# A nanobody against the helical face of a Vibrio enolase domain

The binder covers a mostly helical surface of an enolase N-terminal domain-containing protein from Vibrio. Hydrophobic side chains lie among charged and polar ones there, and the nanobody meets them with all three CDR loops and part of its framework.

Target sequence: MALIKAVTAKKGTDSKGDETIIAIVTLESGKSGRASPPPSFFNGLSEVERNDLVAKSIKTINELLNDKIMSLDSFQQEKIDNELISTDDLDKESVLAKISVLTVSLANARAAANEKNIPLYEHIASLSRSHIKIRD

Starting nanobody: QVQLQESGGGLVQAGGSLRLSCAASGRTFSIFVMAWFRQTPGKEREFVAAIGDTSTLTLYADSVKGRLTISRGNAKNTVSLQMNVLKPDDTAVYYCAAIVMTDDEDYTYWGQGTQVTVSS

All structures and changes in binding described here are computed predictions, unconfirmed by measurement. Residues are numbered sequentially along each chain, not by an antibody scheme. Substitutions are always in the binder, and each variant is built on and compared with the incumbent, the best design so far.

## The CDR loops across the helices

Does F32W/L57N help the binder attach, given that its F32 rests on target S105, L106, A109 and I124, and its L57 on target D81 and L102?

No, it is predicted to attach far less well. No reliable pose emerges. Extra bulk at 32 or a polar group at 57 could be responsible.

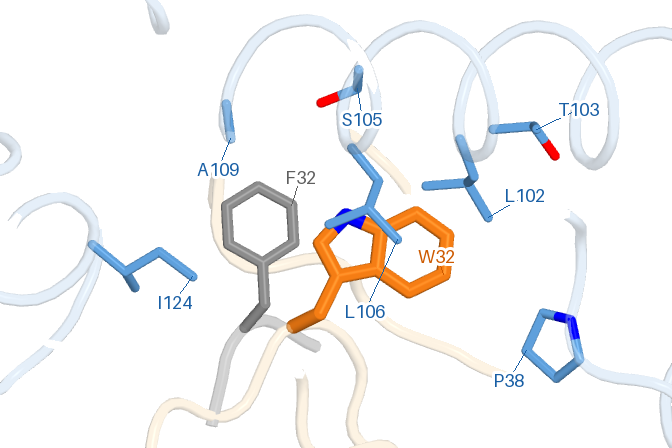
F32W near target S105, L106, A109 and I124, with the old side chain gray, the new one orange and target residues blue. Throughout, dashed lines are the polar contacts of just the one model drawn; the text counts only contacts that most of the models share.

Binder F29 lies against target Y121, and binder I99 against target P38 and F41. Is F29Y/I99R cause for worry?

Yes, predicted binding worsens greatly, and the binder cannot be placed with confidence. A charged arginine beside two nonpolar rings is a plausible cause, though the tyrosine may contribute.

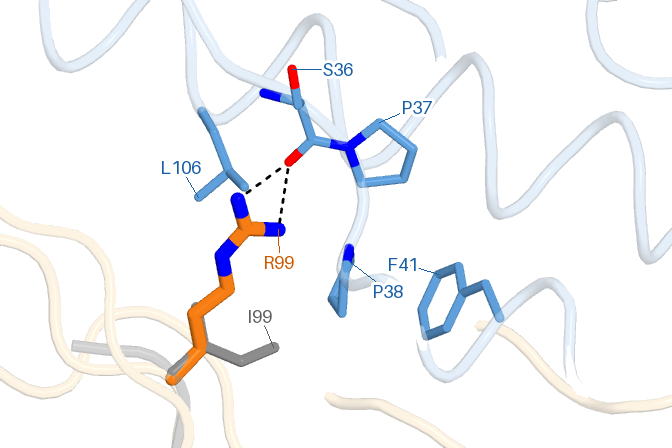
I99R with target P37, P38, F41 and L106.

What is the verdict on S55A/L57E in CDR2, where S55 grazes target H131 and L57 meets target D81 and L102?

Strongly detrimental, by prediction. There is no dependable pose to inspect, but a glutamate near target D81 might be repelled by it.

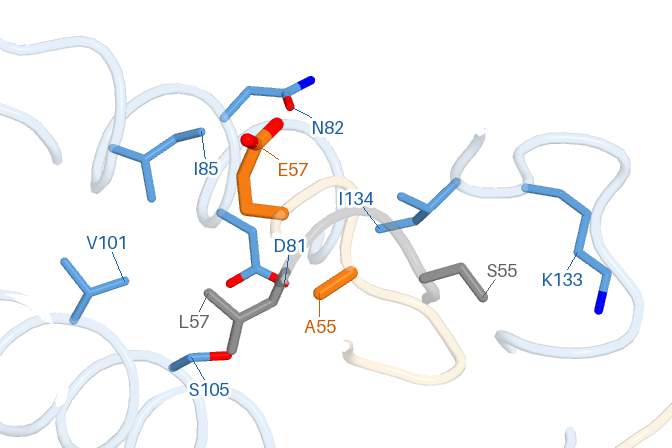
S55A/L57E with target D81, I85, V101, K133 and I134.

Binder V33 only brushes target L102 and L106, while M101 in CDR3 sits against target L106, R110 and L120. Does binding drop with V33Y/M101Y?

Yes, it drops steeply in the model. Y33 packs against target L102, but Y101 keeps only target L106. Binder T54 loses target Q77 and its hydrogen bond to target D81, and binder E105 loses its backbone bond to target R110. The rings may be too bulky to let the loops settle.

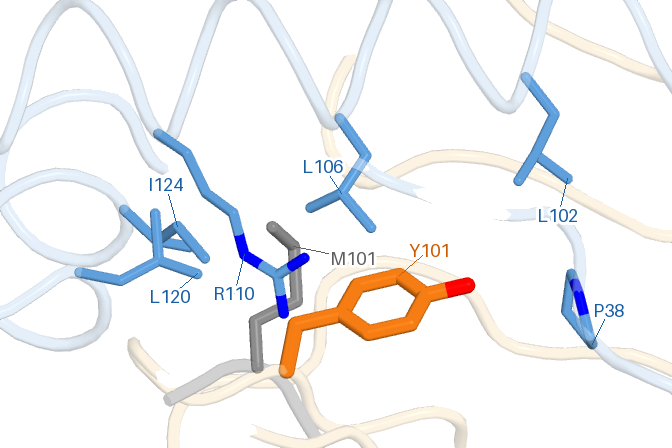
M101Y among target L106, R110, L120 and I124.

Does T56L/M101E give better attachment, replacing a threonine on target D81 and N82 and the methionine on target L106, R110 and L120?

No, predicted attachment is far poorer, with no trustworthy pose. Although target R110 offers an opposite charge, glutamate may be costly to bury beside the leucines. The effect of T56L cannot be separated out.

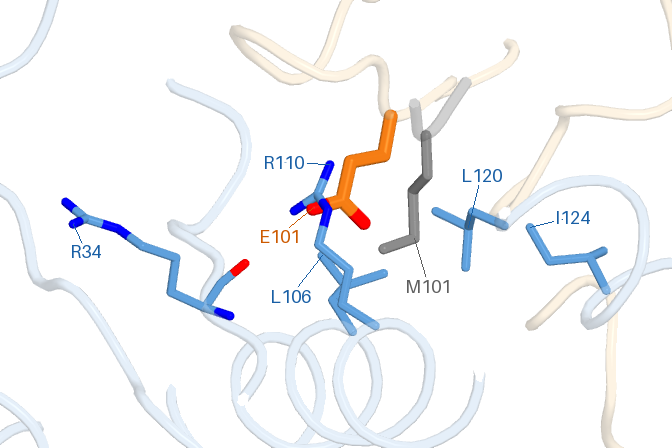
M101E, laid onto the earlier design's pose, near target L106, R110 and L120.

## The flanks near target K98, R110 and Y121

Should S30G/L59Q raise concern, when binder S30 skims target Y121 and I124 and binder L59 leans on target K98 and L102?

Yes, binding is predicted to worsen. G30 remains marginal, Q59 keeps only target K98, and binder T56 gains a hydrogen bond to target N82. Either a more flexible CDR1 or a more polar position 59 could outweigh that bond.

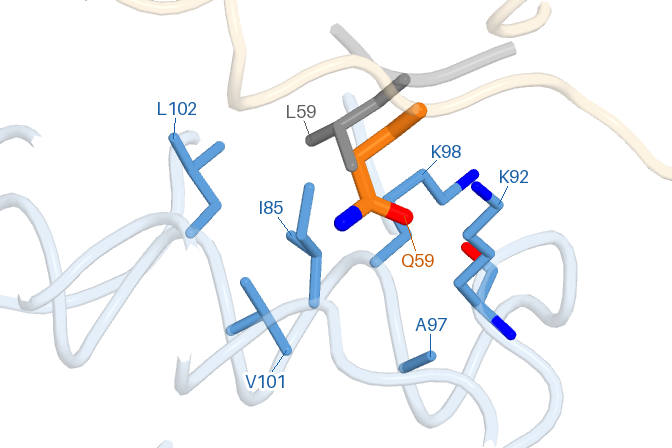
L59Q beside target K98, V101 and L102.

How does S30G fare alone, removing a side chain that hardly reaches target Y121 and I124?

It is predicted to be beneficial and joins the incumbent. Glycine has the same faint contacts, so they do not explain the gain; its backbone freedom may suit the loop. This points to L59Q as the liability in the previous pair.

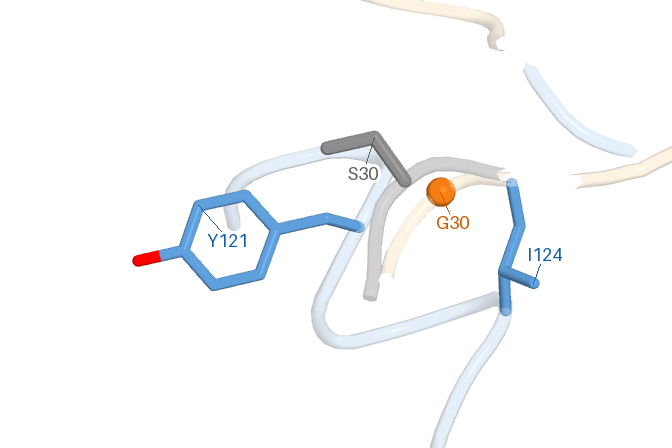
S30G next to target Y121 and I124.

In CDR3, the backbone of T102 hydrogen-bonds to target R110, and D103 bonds to the backbone of target L120. Does binding fall with T102W/D103H?

Yes, modelled binding falls. W102 reaches target Y121, H103 takes over a backbone bond to target R110, and binder M101 gains target I124. The bond to target L120 disappears, and the new packing may not repay the rearrangement of the loop.

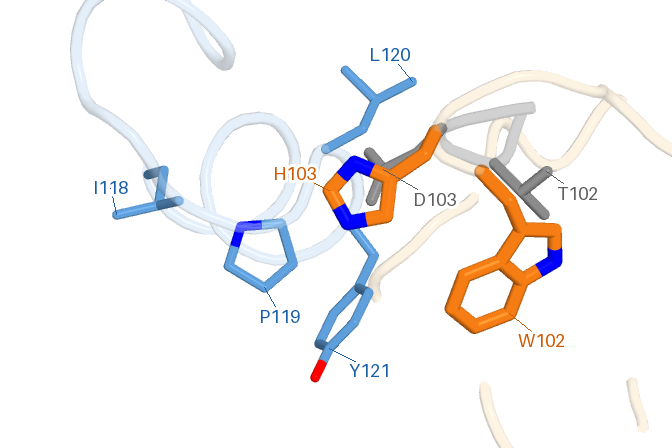
T102W/D103H with target P119, L120 and Y121.

Does the binder attach better with F32W/E105Y, given that its F32 covers target S105, L106, A109 and I124 and its E105 now scarcely meets target R110?

No, it is expected to attach less well. W32 gains target Q77 and L127 but loses target S105, while Y105 stays peripheral. Both variants containing F32W fare poorly, which hints at an oversized ring, though neither isolates it.

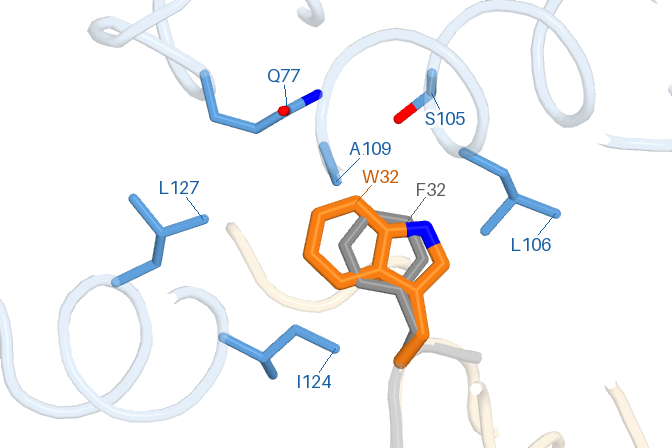
F32W among target Q77, L106, A109, I124 and L127.

## CDR2 and the helix bearing target D81

In the incumbent, L57 lightly touches target D81, V101, L102 and S105, and L59 rests on target K98. Could L57R/L59D wreck binding?

Yes, the predicted loss is large, and no convincing pose remains. The new charges look complementary to target D81 and K98, but the nonpolar surface nearby probably favors the leucines.

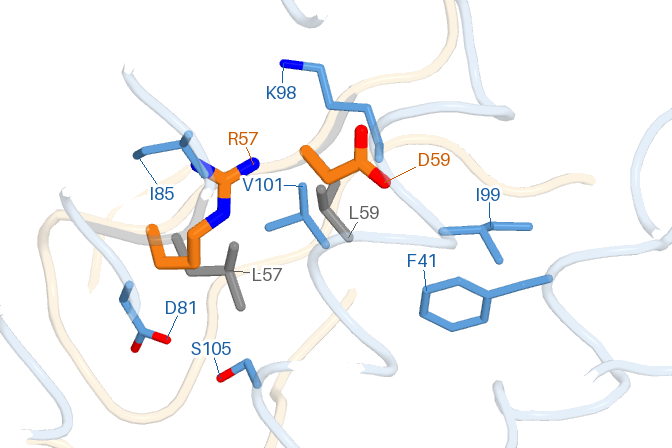
L57R/L59D, laid onto the earlier design's pose, near target D81, I85, K98 and V101.

What is the judgment on T54A/L59W, where binder T54 contacts target Q77 and E78 and hydrogen-bonds to target D81, and binder L59 contacts target K98?

Severely detrimental in the model. A54 retains only target E78, and binder T56 loses its packing against target N82, although W59 adds target L102. Removing the hydroxyl that can bond to target D81 is a likely cost, but tryptophan's bulk may share the blame.

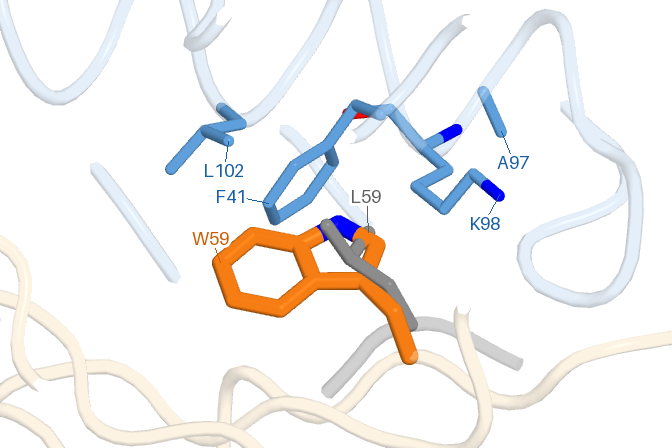
L59W with target F41, K98 and L102.

Does binding decline with L57W alone, which enlarges a leucine sitting loosely by target D81, V101, L102 and S105?

Yes, computed binding declines. W57 packs against target D81, I85 and L102 and hydrogen-bonds to that aspartate, while binder K76 loses target S128. The richer local contacts do not explain the result; perhaps accommodating the indole shifts the binder.

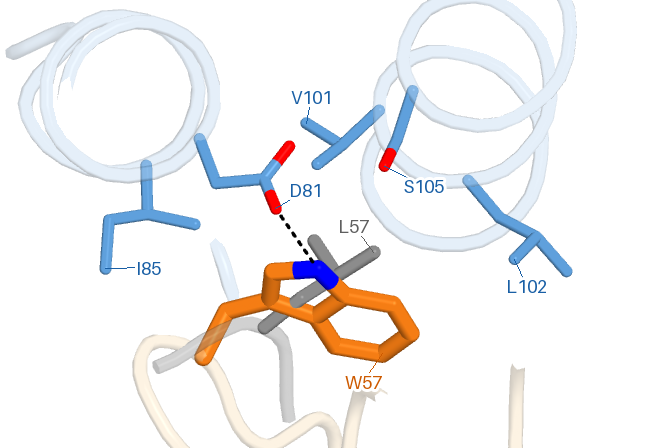
L57W beside target D81, I85 and L102.

## CDR1 and CDR2 around target I124

Binder F29 rests on target Y121, and binder G30 just reaches target Y121 and I124. Does F29V/G30W improve attachment?

No, predicted attachment weakens. W30 spreads over target Y121, I124, A125 and H131, while V29 merely grazes target I134. Moving the aromatic ring along by one position may not compensate for losing both phenylalanine and glycine.

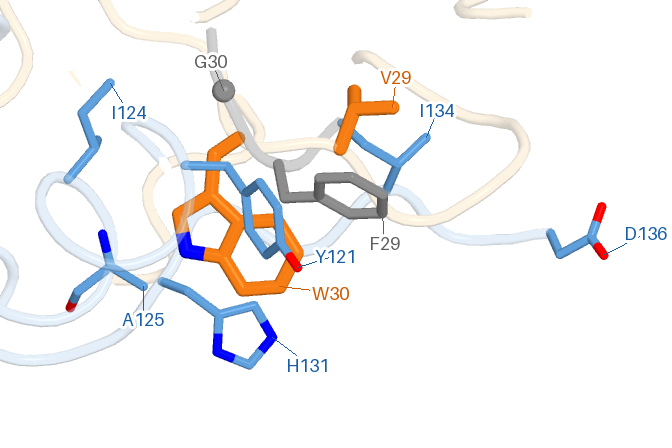
F29V/G30W with target Y121, I124, H131 and I134.

Is D53I/T56V a threat to binding, when binder D53 skirts target I124, L127 and S128 and binder T56 packs against and hydrogen-bonds to target N82?

No, it is predicted to enhance binding, and both substitutions carry forward. I53 settles on target L106 and I124, and V56 on target E78, D81 and N82, though binder K76 loses target S128. Replacing a poorly engaged charge beside hydrophobic residues plausibly helps, and valine preserves threonine's branched shape, but neither can be credited alone.

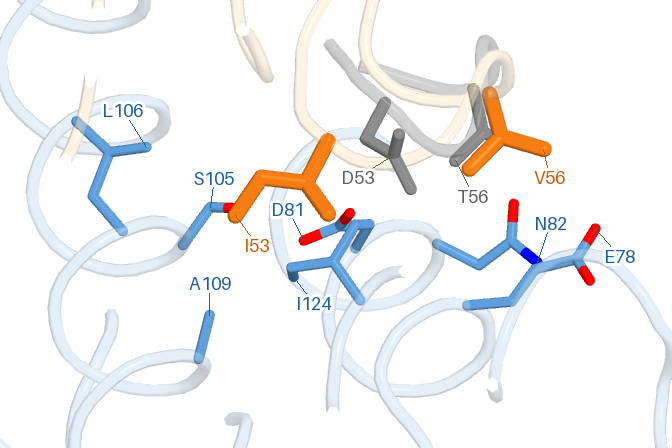
D53I/T56V with target E78, D81, N82, L106 and I124.

What is the verdict on F32L, with the phenylalanine now modelled against target L120, Y121 and I124?

Neutral for predicted binding, so the incumbent keeps F32. L32 contacts target L106, L120 and I124, and binder I53 gains target Q77, while binder M101 loses target L120 and binder D103 its backbone bond to target R110. A smaller hydrophobic side chain seems adequate here.

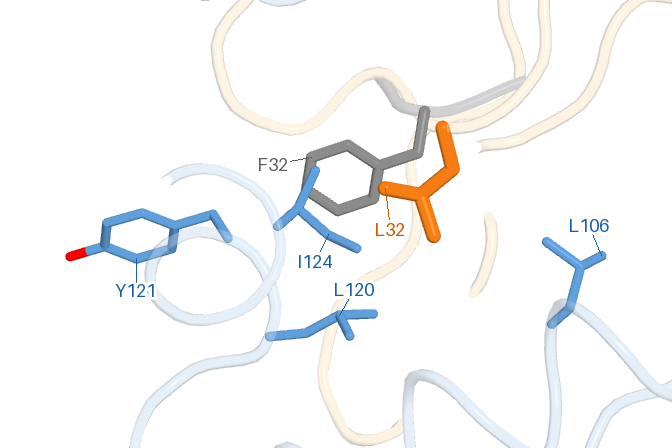
F32L among target L106, L120, Y121 and I124.

## CDR2 and CDR3 along the helix bearing target S105

Binder L57 lies on target D81 and V101, and binder D103 hydrogen-bonds with target R110 and L120. Does binding drop with L57F/D103P?

No, predicted binding climbs, and both enter the incumbent. F57 spans target D81, I85, V101, L102 and S105, while P103 gives up both bonds. Binder I99 gains target F41 and binder M101 gains target I124, though binder V56 loses target D81. The phenyl ring may fill its site better, and proline may stiffen CDR3.

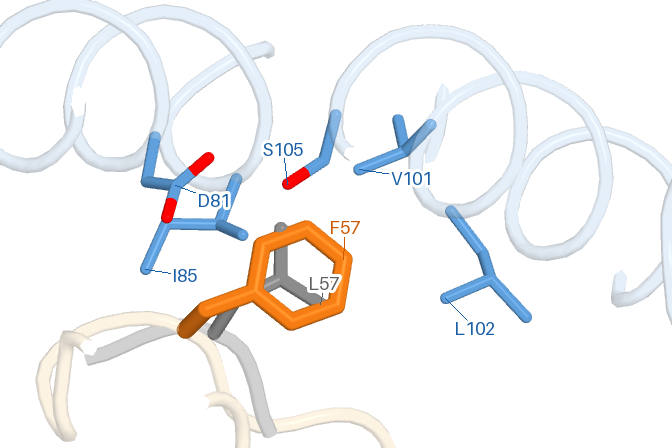
L57F with target D81, I85, V101, L102 and S105.

Does I53V/I99T attach better, shortening one isoleucine now on target I124, L127 and S128 and another on target P38 and F41?

No, it is predicted to attach far less well. V53 loses target I124, and T99 keeps only a faint touch on target P38. Both substitutions remove nonpolar packing, which likely matters, though their shares are unknown.

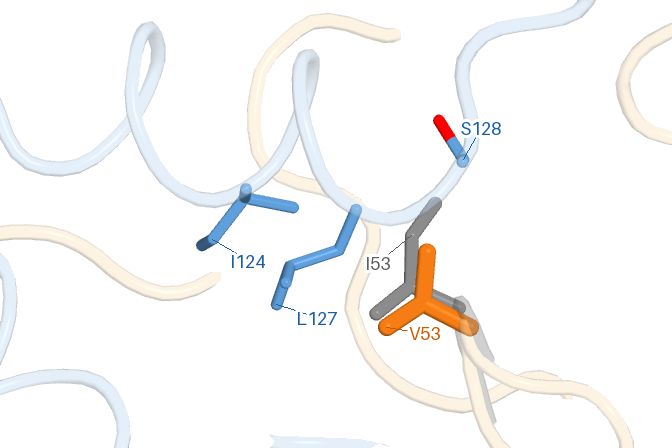
I53V beside target I124, L127 and S128.

Is there reason to fear the reversion F57L, which removes the ring lying across target D81, I85, V101, L102 and S105?

Yes, binding is expected to worsen, so F57 stays. Leucine holds only target D81 and V101, and binder F32 shifts from target S105, L106 and A109 to target L120 and Y121. This isolates a benefit of phenylalanine, which seems to fit between a leucine too small and a tryptophan too large. The contribution of D103P remains uncertain.

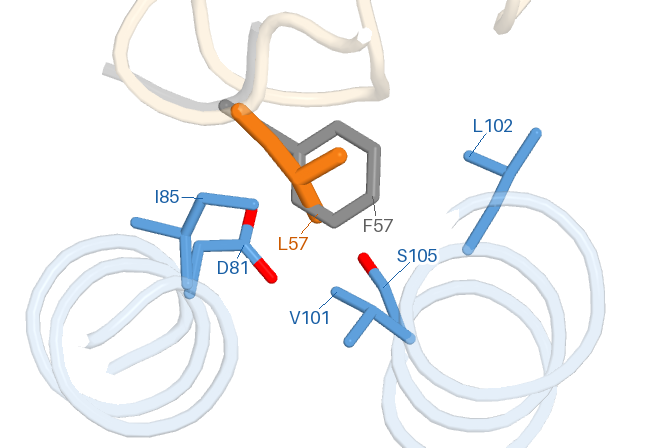
F57L near target D81, I85, V101, L102 and S105.

## The interface as a whole

The best design carries S30G/D53I/T56V/L57F/D103P. It is predicted to bind far better than the starting nanobody, with a confidently modelled interface.

Final sequence: QVQLQESGGGLVQAGGSLRLSCAASGRTFGIFVMAWFRQTPGKEREFVAAIGITSVFTLYADSVKGRLTISRGNAKNTVSLQMNVLKPDDTAVYYCAAIVMTPDEDYTYWGQGTQVTVSS

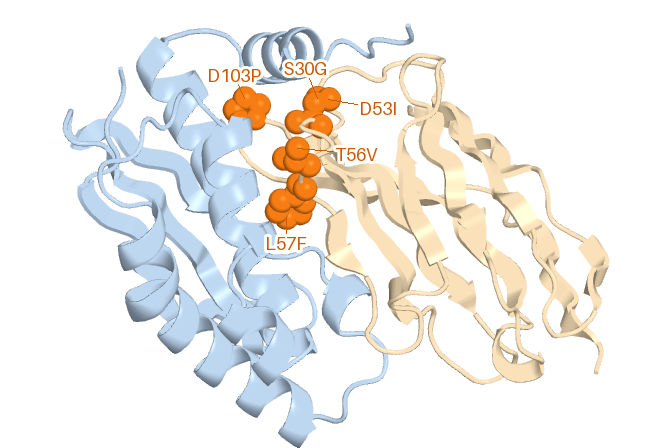
The final complex, with the target pale blue, the binder pale orange and side chains that differ from the start as orange spheres.

What does this target want from a binder?

The predictions favor well-sized hydrophobic side chains across its helices. Phenylalanine at binder 57 covers target I85, V101 and L102. Phenylalanine or leucine at 32, isoleucine at 53 and methionine at 101 gather around target I124, while isoleucine at 99 meets target P38 and F41. Glycine is favored at 30, and the best design pairs these with phenylalanine at 29, valine at 56, leucine at 59 and proline at 103, whose support comes from combined substitutions.

Polar contacts border this patch: binder T54 bonds to target D81, and target R110 takes a backbone bond from binder T102 and a salt bridge from binder D106. Framework residues F37, E44, R45, F47 and W110 cover the target from S40 to G44, though no variant tests them.

The predictions disfavor variants that put charged or polar side chains at binder 57, 59, 99 or 101, that shorten 53 and 99 together, or that introduce tryptophan at 30, 32, 57, 59 or 102. Most of that evidence comes from pairs, but it repeatedly shows that a larger side chain can reach more of the target while predicted binding falls.